# Reading the interface of a minibinder for a spore coat protein

An arginine sits among acidic neighbours on a helix of our target, a spore coat protein from an unclassified member of the Spirochaetota. Around it lie small and hydrophobic residues and several loops, and facing them is a helical minibinder of 79 residues. Every structure and binding effect here is computed, not measured.

Target sequence, possibly a single domain: MENDYTVLQVRLHSKRLPHKLLLPLKGGTIFEHVLVRLAAAVIPKGVVIATTKDTEPLIKETADDHGAPIITGSENDVLSRFVKSVRSFNIDNVVRATGDNPLVSIEYIDRALALHKASGADLTTYPDLPYGTGIEVIKGDILCEIDRLSGDMYEREHITQYIYRNENRFFIERGTPDPSLSRPDLKLTVDTEDDYKKMVDIYEKLYMGVPIKLQEVISYLDKGLVKS

Starting binder: MKEEFRELIERLRERYEEYGGSESVSLFIAFLLAARYALLSGREDDPELIRKVRDQFRYYGMSEEDFEEFLEAVREEAR

Backbone model:
Amino acid sequence: MENDYTVLQVRLHSKRLPHKLLLPLKGGTIFEHVLVRLAAAVIPKGVVIATTKDTEPLIKETADDHGAPIITGSENDVLSRFVKSVRSFNIDNVVRATGDNPLVSIEYIDRALALHKASGADLTTYPDLPYGTGIEVIKGDILCEIDRLSGDMYEREHITQYIYRNENRFFIERGTPDPSLSRPDLKLTVDTEDDYKKMVDIYEKLYMGVPIKLQEVISYLDKGLVKS
Amino acid sequence: MKEEFRELIERLRERYEEYGGSESVSLFIAFLLAARYALLSGREDDPELIRKVRDQFRYYGMSEEDFEEFLEAVREEAR
């Protein structure tokens, strides 16, 4: 049986929205909501948090509450933090997640892992999900190979970029989501203050103590767009 | 996959549709198969995984009885 883990990359410093992972939404911080949603998936054995020494003390209590071990490392060499996680937990398949996606799809974590295993891909994604709700599944061995091959700091910070820049050398599987969730026109990540205000509104309207269903988010936003 | 489990999947699908679940049926079925796979990976008695599966049954609007029937069927298949 394969040893699958979600690896959540987070760091405290953010240029456009300072300390965004600690910003409040109804029911908890952005970080807490991301972690709760990632931890709800059933195929991964757990969530490993790949972060920095200055971030760790701010998130440690929440991480411990969810049984999510922390790996610390370089702020900008994100690939090195992922490789350290792969080696420390003997990870066969990594679900890559970022800390700015408080509406990450619980359903598509398990679906992407299933597709990844069935296809034998090096990298599996669902590019037509709303932006900020998807993840990437990557073979641990591929991450270790990229670590040996890439000296480019952009690729090391954006760890799947090496694969996309070298698509002829990798098997990339791109799944099609259920039609009701095929909304690449929607942006549900939090990068700017305007993104955060929108996410606050979504969480105030829809969060009822359990993870928000992505279909409800889409329905809510579509009502707001139906104006004459 | 044992015939008994396939029959349970079909009954749970019918109940999900009767309950009026908001997510597509294919997402619900995919969840059931993912949960079965995870539990049969030597984790059919793992309390953390069992809690996650129970929570997801609730998330899909399924009853505690539906979850218990599912878990028992997976445990029987593990034997």

Each step changes the current lead, the best binder so far, and is judged against it.

## 1. L27->D

Binder L27, on helix 2, rests against target Y108, R111 and D178. Is there any binding benefit from an aspartate?

Result: No predicted benefit, and no harm. D27 hydrogen-bonds to target Y108 and forms a salt bridge with R111. These polar contacts probably just repay the lost hydrophobic contact. The lead keeps leucine.

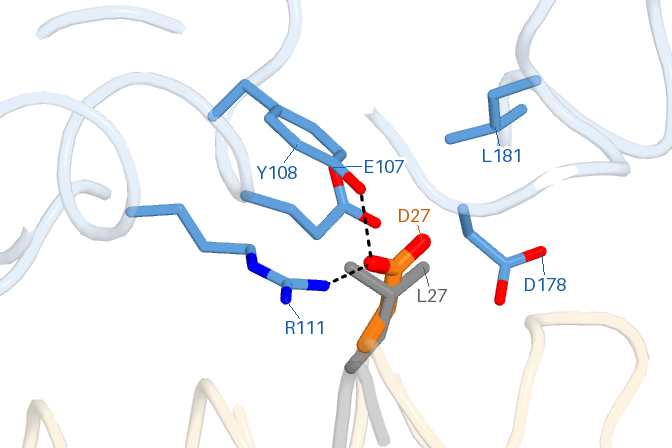
Binder change L27->D beside target Y108, R111 and D178, with the old side chain gray, the new one orange and the target's residues blue. Each close-up shows one of several predicted models, with close polar atoms joined by dashes; some don't hold up in repeat predictions, and the text doesn't count them.

## 2. A38->I + Y59->F

Binder A38, on helix 2, grazes target V42 and I43. Binder Y59, on helix 3, lies against target E107 and K213, hydrogen-bonding to E107 and, through its backbone, to K213. Does this pair make the binder bind better?

Result: No, predicted binding is far worse, and the variant cannot be placed reliably. Phenylalanine lacks the hydroxyl that can bond to E107, and isoleucine may crowd its neighbours. Either could be responsible, and neither is kept.

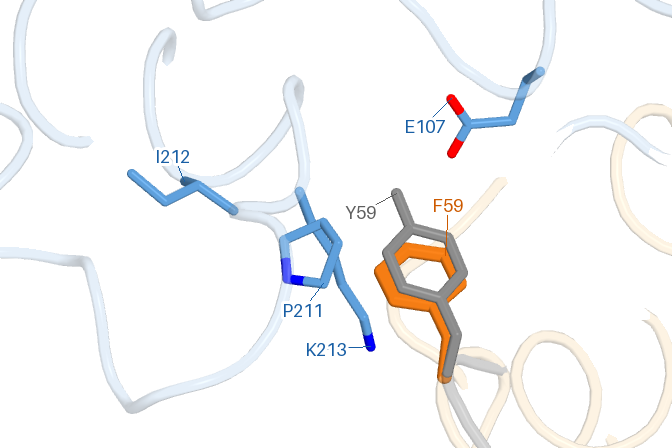
Y59->F laid onto the earlier design's pose, near target E107, P211, I212 and K213.

## 3. K52->M

Binder K52, on helix 3, touches target A39 and hydrogen-bonds to its backbone. Does methionine hurt or help?

Result: It hurts predicted binding badly, leaving no dependable bound arrangement. Methionine is similarly long, but it has no amino group to offer a backbone carbonyl, which likely explains the loss. Lysine stays.

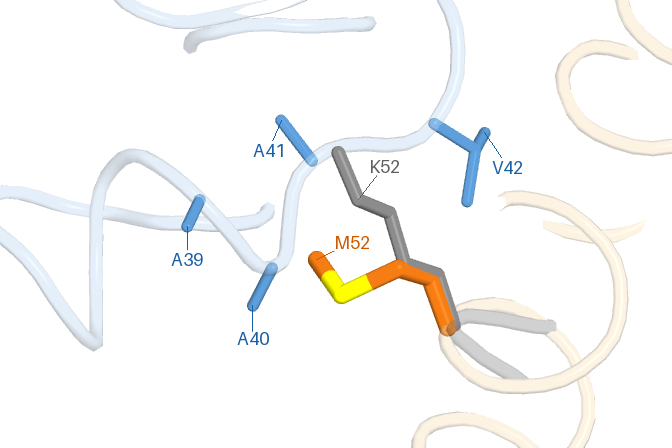
K52->M laid onto the earlier design's pose, beside target A39 through V42.

## 4. E23->F + E44->I

Both binder residues lie in loops. E23 sits near the like charge of target E107, while E44 has no lasting contact with the target. How does this variant fare against the current lead?

Result: It fares better in the prediction and becomes the lead. F23 settles against target E107, K213 and Q215, while I44 makes no consistent contact. Binder R43 also gains hydrogen bonds to the backbone of target V42 and I43. Replacing a repelling charge with a ring that covers long side chains is a plausible reason, but the two changes are not separated.

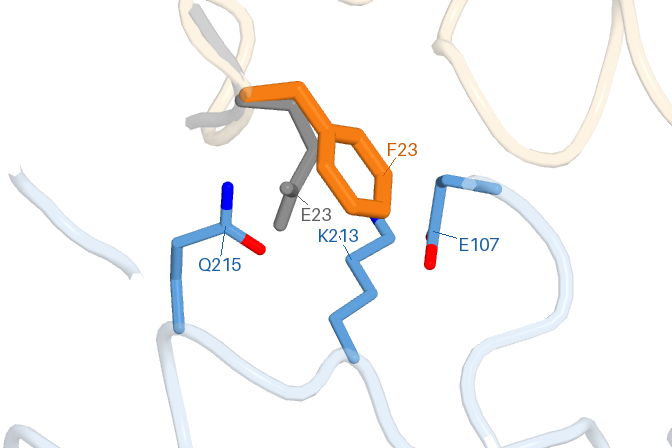
E23->F beside target E107, K213 and Q215.

## 5. F28->V + E72->R

Neither binder F28, on helix 2, nor E72, on helix 4, regularly touches the target. If built, would this variant beat the current lead?

Result: Probably not; they are predicted to be even. The new side chains stay off the interface. Binder Q56 gains contact with target A40, while binder F23, A30 and R43 lose contacts with target E107, R111 and V42, respectively. The shifts apparently matter little overall, and the lead stands.

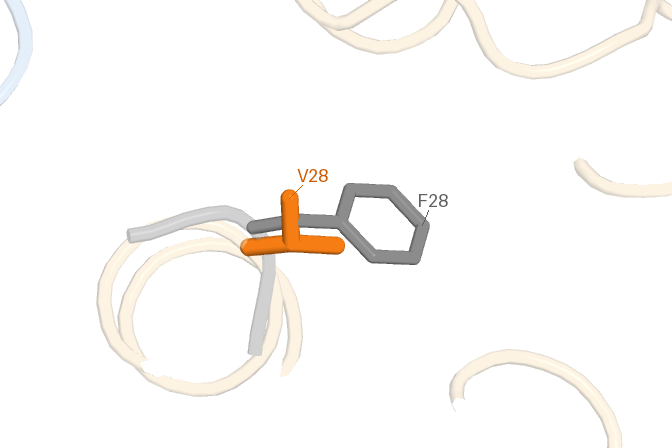
F28->V, with no target residue close enough to draw.

## 6. L8->A + S63->T

Binder L8, on helix 1, and S63, in a loop, make no sustained target contact. Can this pair be regarded as beneficial?

Result: No, it is predicted to be inconsequential. Neither replacement engages the target, and binder R43 loses its bond to the backbone of target I43 at no evident cost. The pair is set aside.

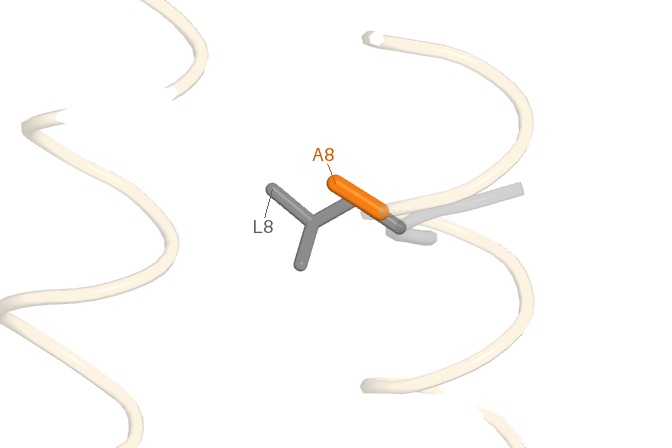
L8->A, with no target residue near enough to show.

## 7. S63->T

Binder S63 sits off the interface, and threonine adds only a methyl group. Is there any benefit from this change alone?

Result: No benefit and no harm are predicted. T63 also stays clear of the target, so the extra methyl presumably has nothing to act on. Serine remains.

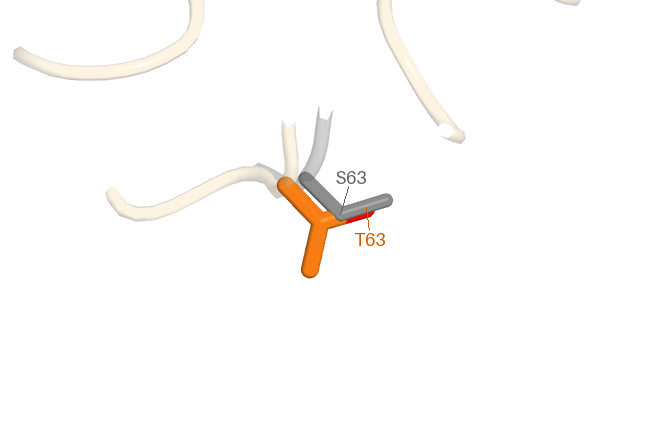
S63->T, with no target residue within drawing range.

## 8. R58->P + S63->T

Binder R58 lies on helix 3, next to Y59. Like S63, it holds no regular target contact. Does this pair improve binding?

Result: No, modelled binding is much worse, and the pair is dropped. Neither new residue engages the target, yet binder R43 loses its bonds to target V42 and I43, and binder Y59 loses touch with target P211. Since S63->T alone is neutral, suspicion falls on the proline. Lacking a backbone NH, it probably distorts the helix that presents Y59.

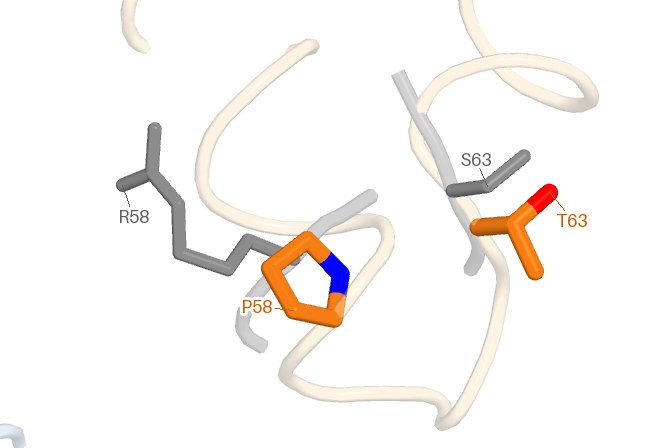
R58->P + S63->T, with no target residue close enough to draw.

## 9. E18->A

Binder E18, on helix 1, has no persistent partner on the target. Does alanine hurt or help?

Result: Neither, by prediction. A18 is also off the interface, and alanine suits helices, so probably little is disturbed. The lead is unchanged.

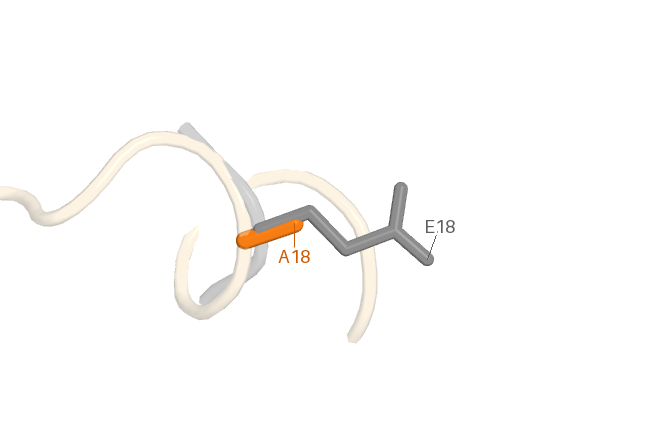
E18->A, with no target residue near enough to show.

## 10. S22->Q + R43->Y

Both binder residues are in loops. S22 brushes target K213 and Q215. R43 hydrogen-bonds to the backbone of target V42 and I43 and leans on K45. How does this variant fare?

Result: Far worse in the model, with no trustworthy placement, so it is discarded. Tyrosine cannot reproduce arginine's spread of hydrogen-bond donors, and glutamine may crowd the edge of the site. We cannot apportion the blame.

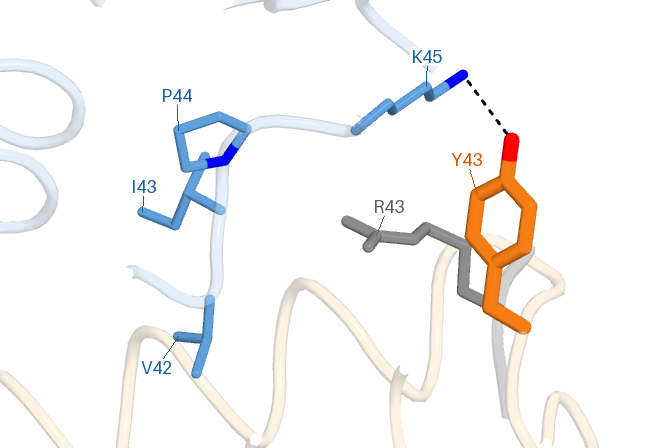
R43->Y beside target V42, I43, P44 and K45.

## 11. A34->W

Binder A34, on helix 2, sits against target I43 and D110. Would a tryptophan variant beat the current lead?

Result: Probably not; it is predicted to fall far short, and its position on the target is uncertain. Where a methyl group already reaches the target, an indole ring likely has no room. Alanine stays.

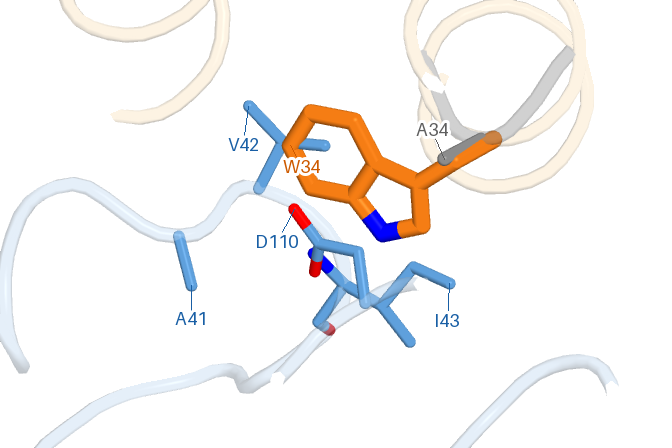
A34->W laid onto the earlier design's pose, near target A41, V42, I43 and D110.

## 12. K52->E

In the current lead, binder K52 still hydrogen-bonds to the backbone of target A39. Can glutamate be regarded as beneficial?

Result: No, it is predicted to be strongly detrimental, and no convincing complex emerges. Like methionine, a charged glutamate cannot donate a hydrogen bond to a carbonyl. Both results suggest that this position needs a donor, and lysine is retained.

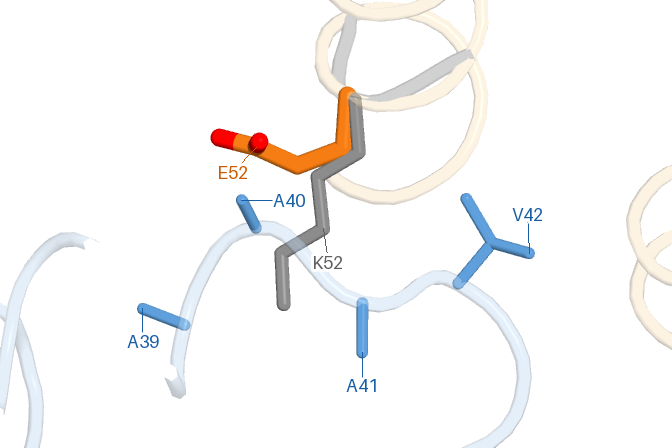
K52->E laid onto the earlier design's pose, beside target A39 through V42.

## 13. Q56->S

Binder Q56, a turn along helix 3 from K52, hydrogen-bonds to the backbone of target A40. Is there any benefit from serine?

Result: None. It is a large predicted liability, and the binder's placement becomes unreliable. Serine can donate a hydrogen bond but is probably too short to reach. Glutamine stays.

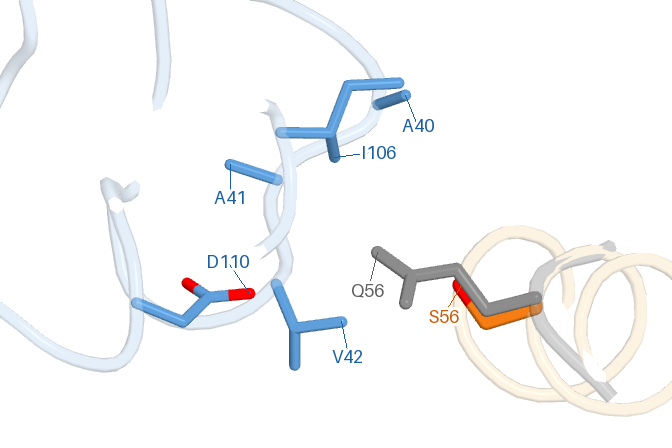
Q56->S near target A40, A41, V42, I106 and D110.

## 14. S26->E

Binder S26, on helix 2, hydrogen-bonds to target D178. Does glutamate make the binder bind better?

Result: Yes, predicted binding goes up, and this variant becomes the lead. E26 gives up the hydrogen bond and puts a like charge near target D178. The contacts do not explain the gain.

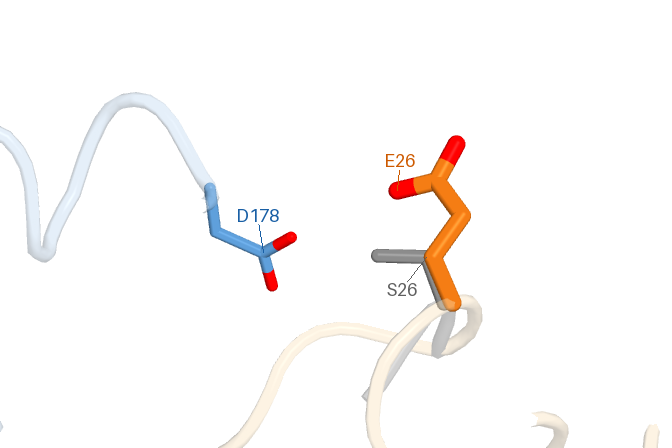
S26->E beside target D178.

## 15. Y37->K + Y59->K

Binder Y37, on helix 2, lies against target I43 and K117 and hydrogen-bonds to K117. Binder Y59 touches target I106, P211 and K213, with its bonds to E107 and K213 intact. Do lysines hurt or help?

Result: They hurt predicted binding severely, and no credible bound arrangement is found. Both broad rings are gone, and positive charges would sit near target K117 and K213. Either change could cause the loss, and both are dropped.

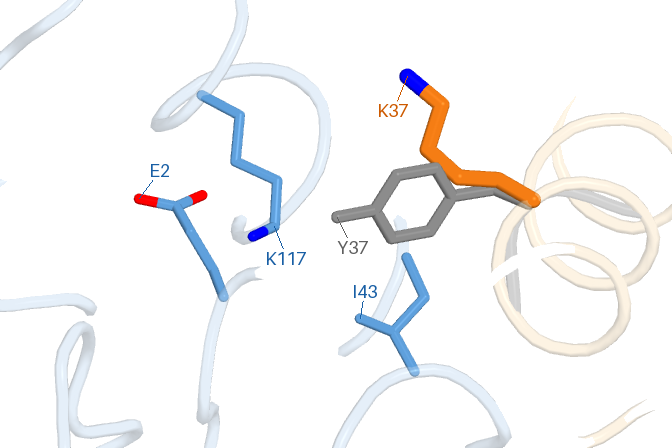
Y37->K laid onto the earlier design's pose, near target E2, I43 and K117.

## What the predictions favor

The best design carries E23->F + S26->E + E44->I. It is predicted to bind far better than the start, with a confidently modelled interface.

Final binder: MKEEFRELIERLRERYEEYGGSFSVELFIAFLLAARYALLSGRIDDPELIRKVRDQFRYYGMSEEDFEEFLEAVREEAR

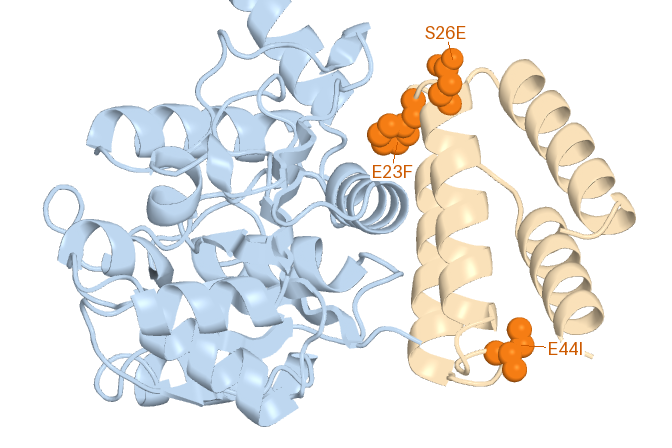
The final complex, with the target pale blue, the binder pale orange and side chains that differ from the start as orange spheres.

The predictions favor long hydrogen-bond donors facing the target's backbone: binder K52 at target A39 and binder Q56 at target A40. They favor a small residue at binder position 34, against target I43 and D110. Single changes support all three.

Paired changes give less certain support to binder R43 beside target V42 and I43, and to aromatic rings on the binder: F23 near target E107 and Q215, Y37 against target I43 and K117, and Y59 between target E107 and P211. Binder position 27 accepts leucine or aspartate beside target R111, and position 26 prefers glutamate to serine for reasons that remain unclear.

In the model, most changes away from the interface make little difference. What to avoid on the binder is bulk at position 34, a lost donor at 52, a short side chain at 56, and proline in helix 3 next to Y59.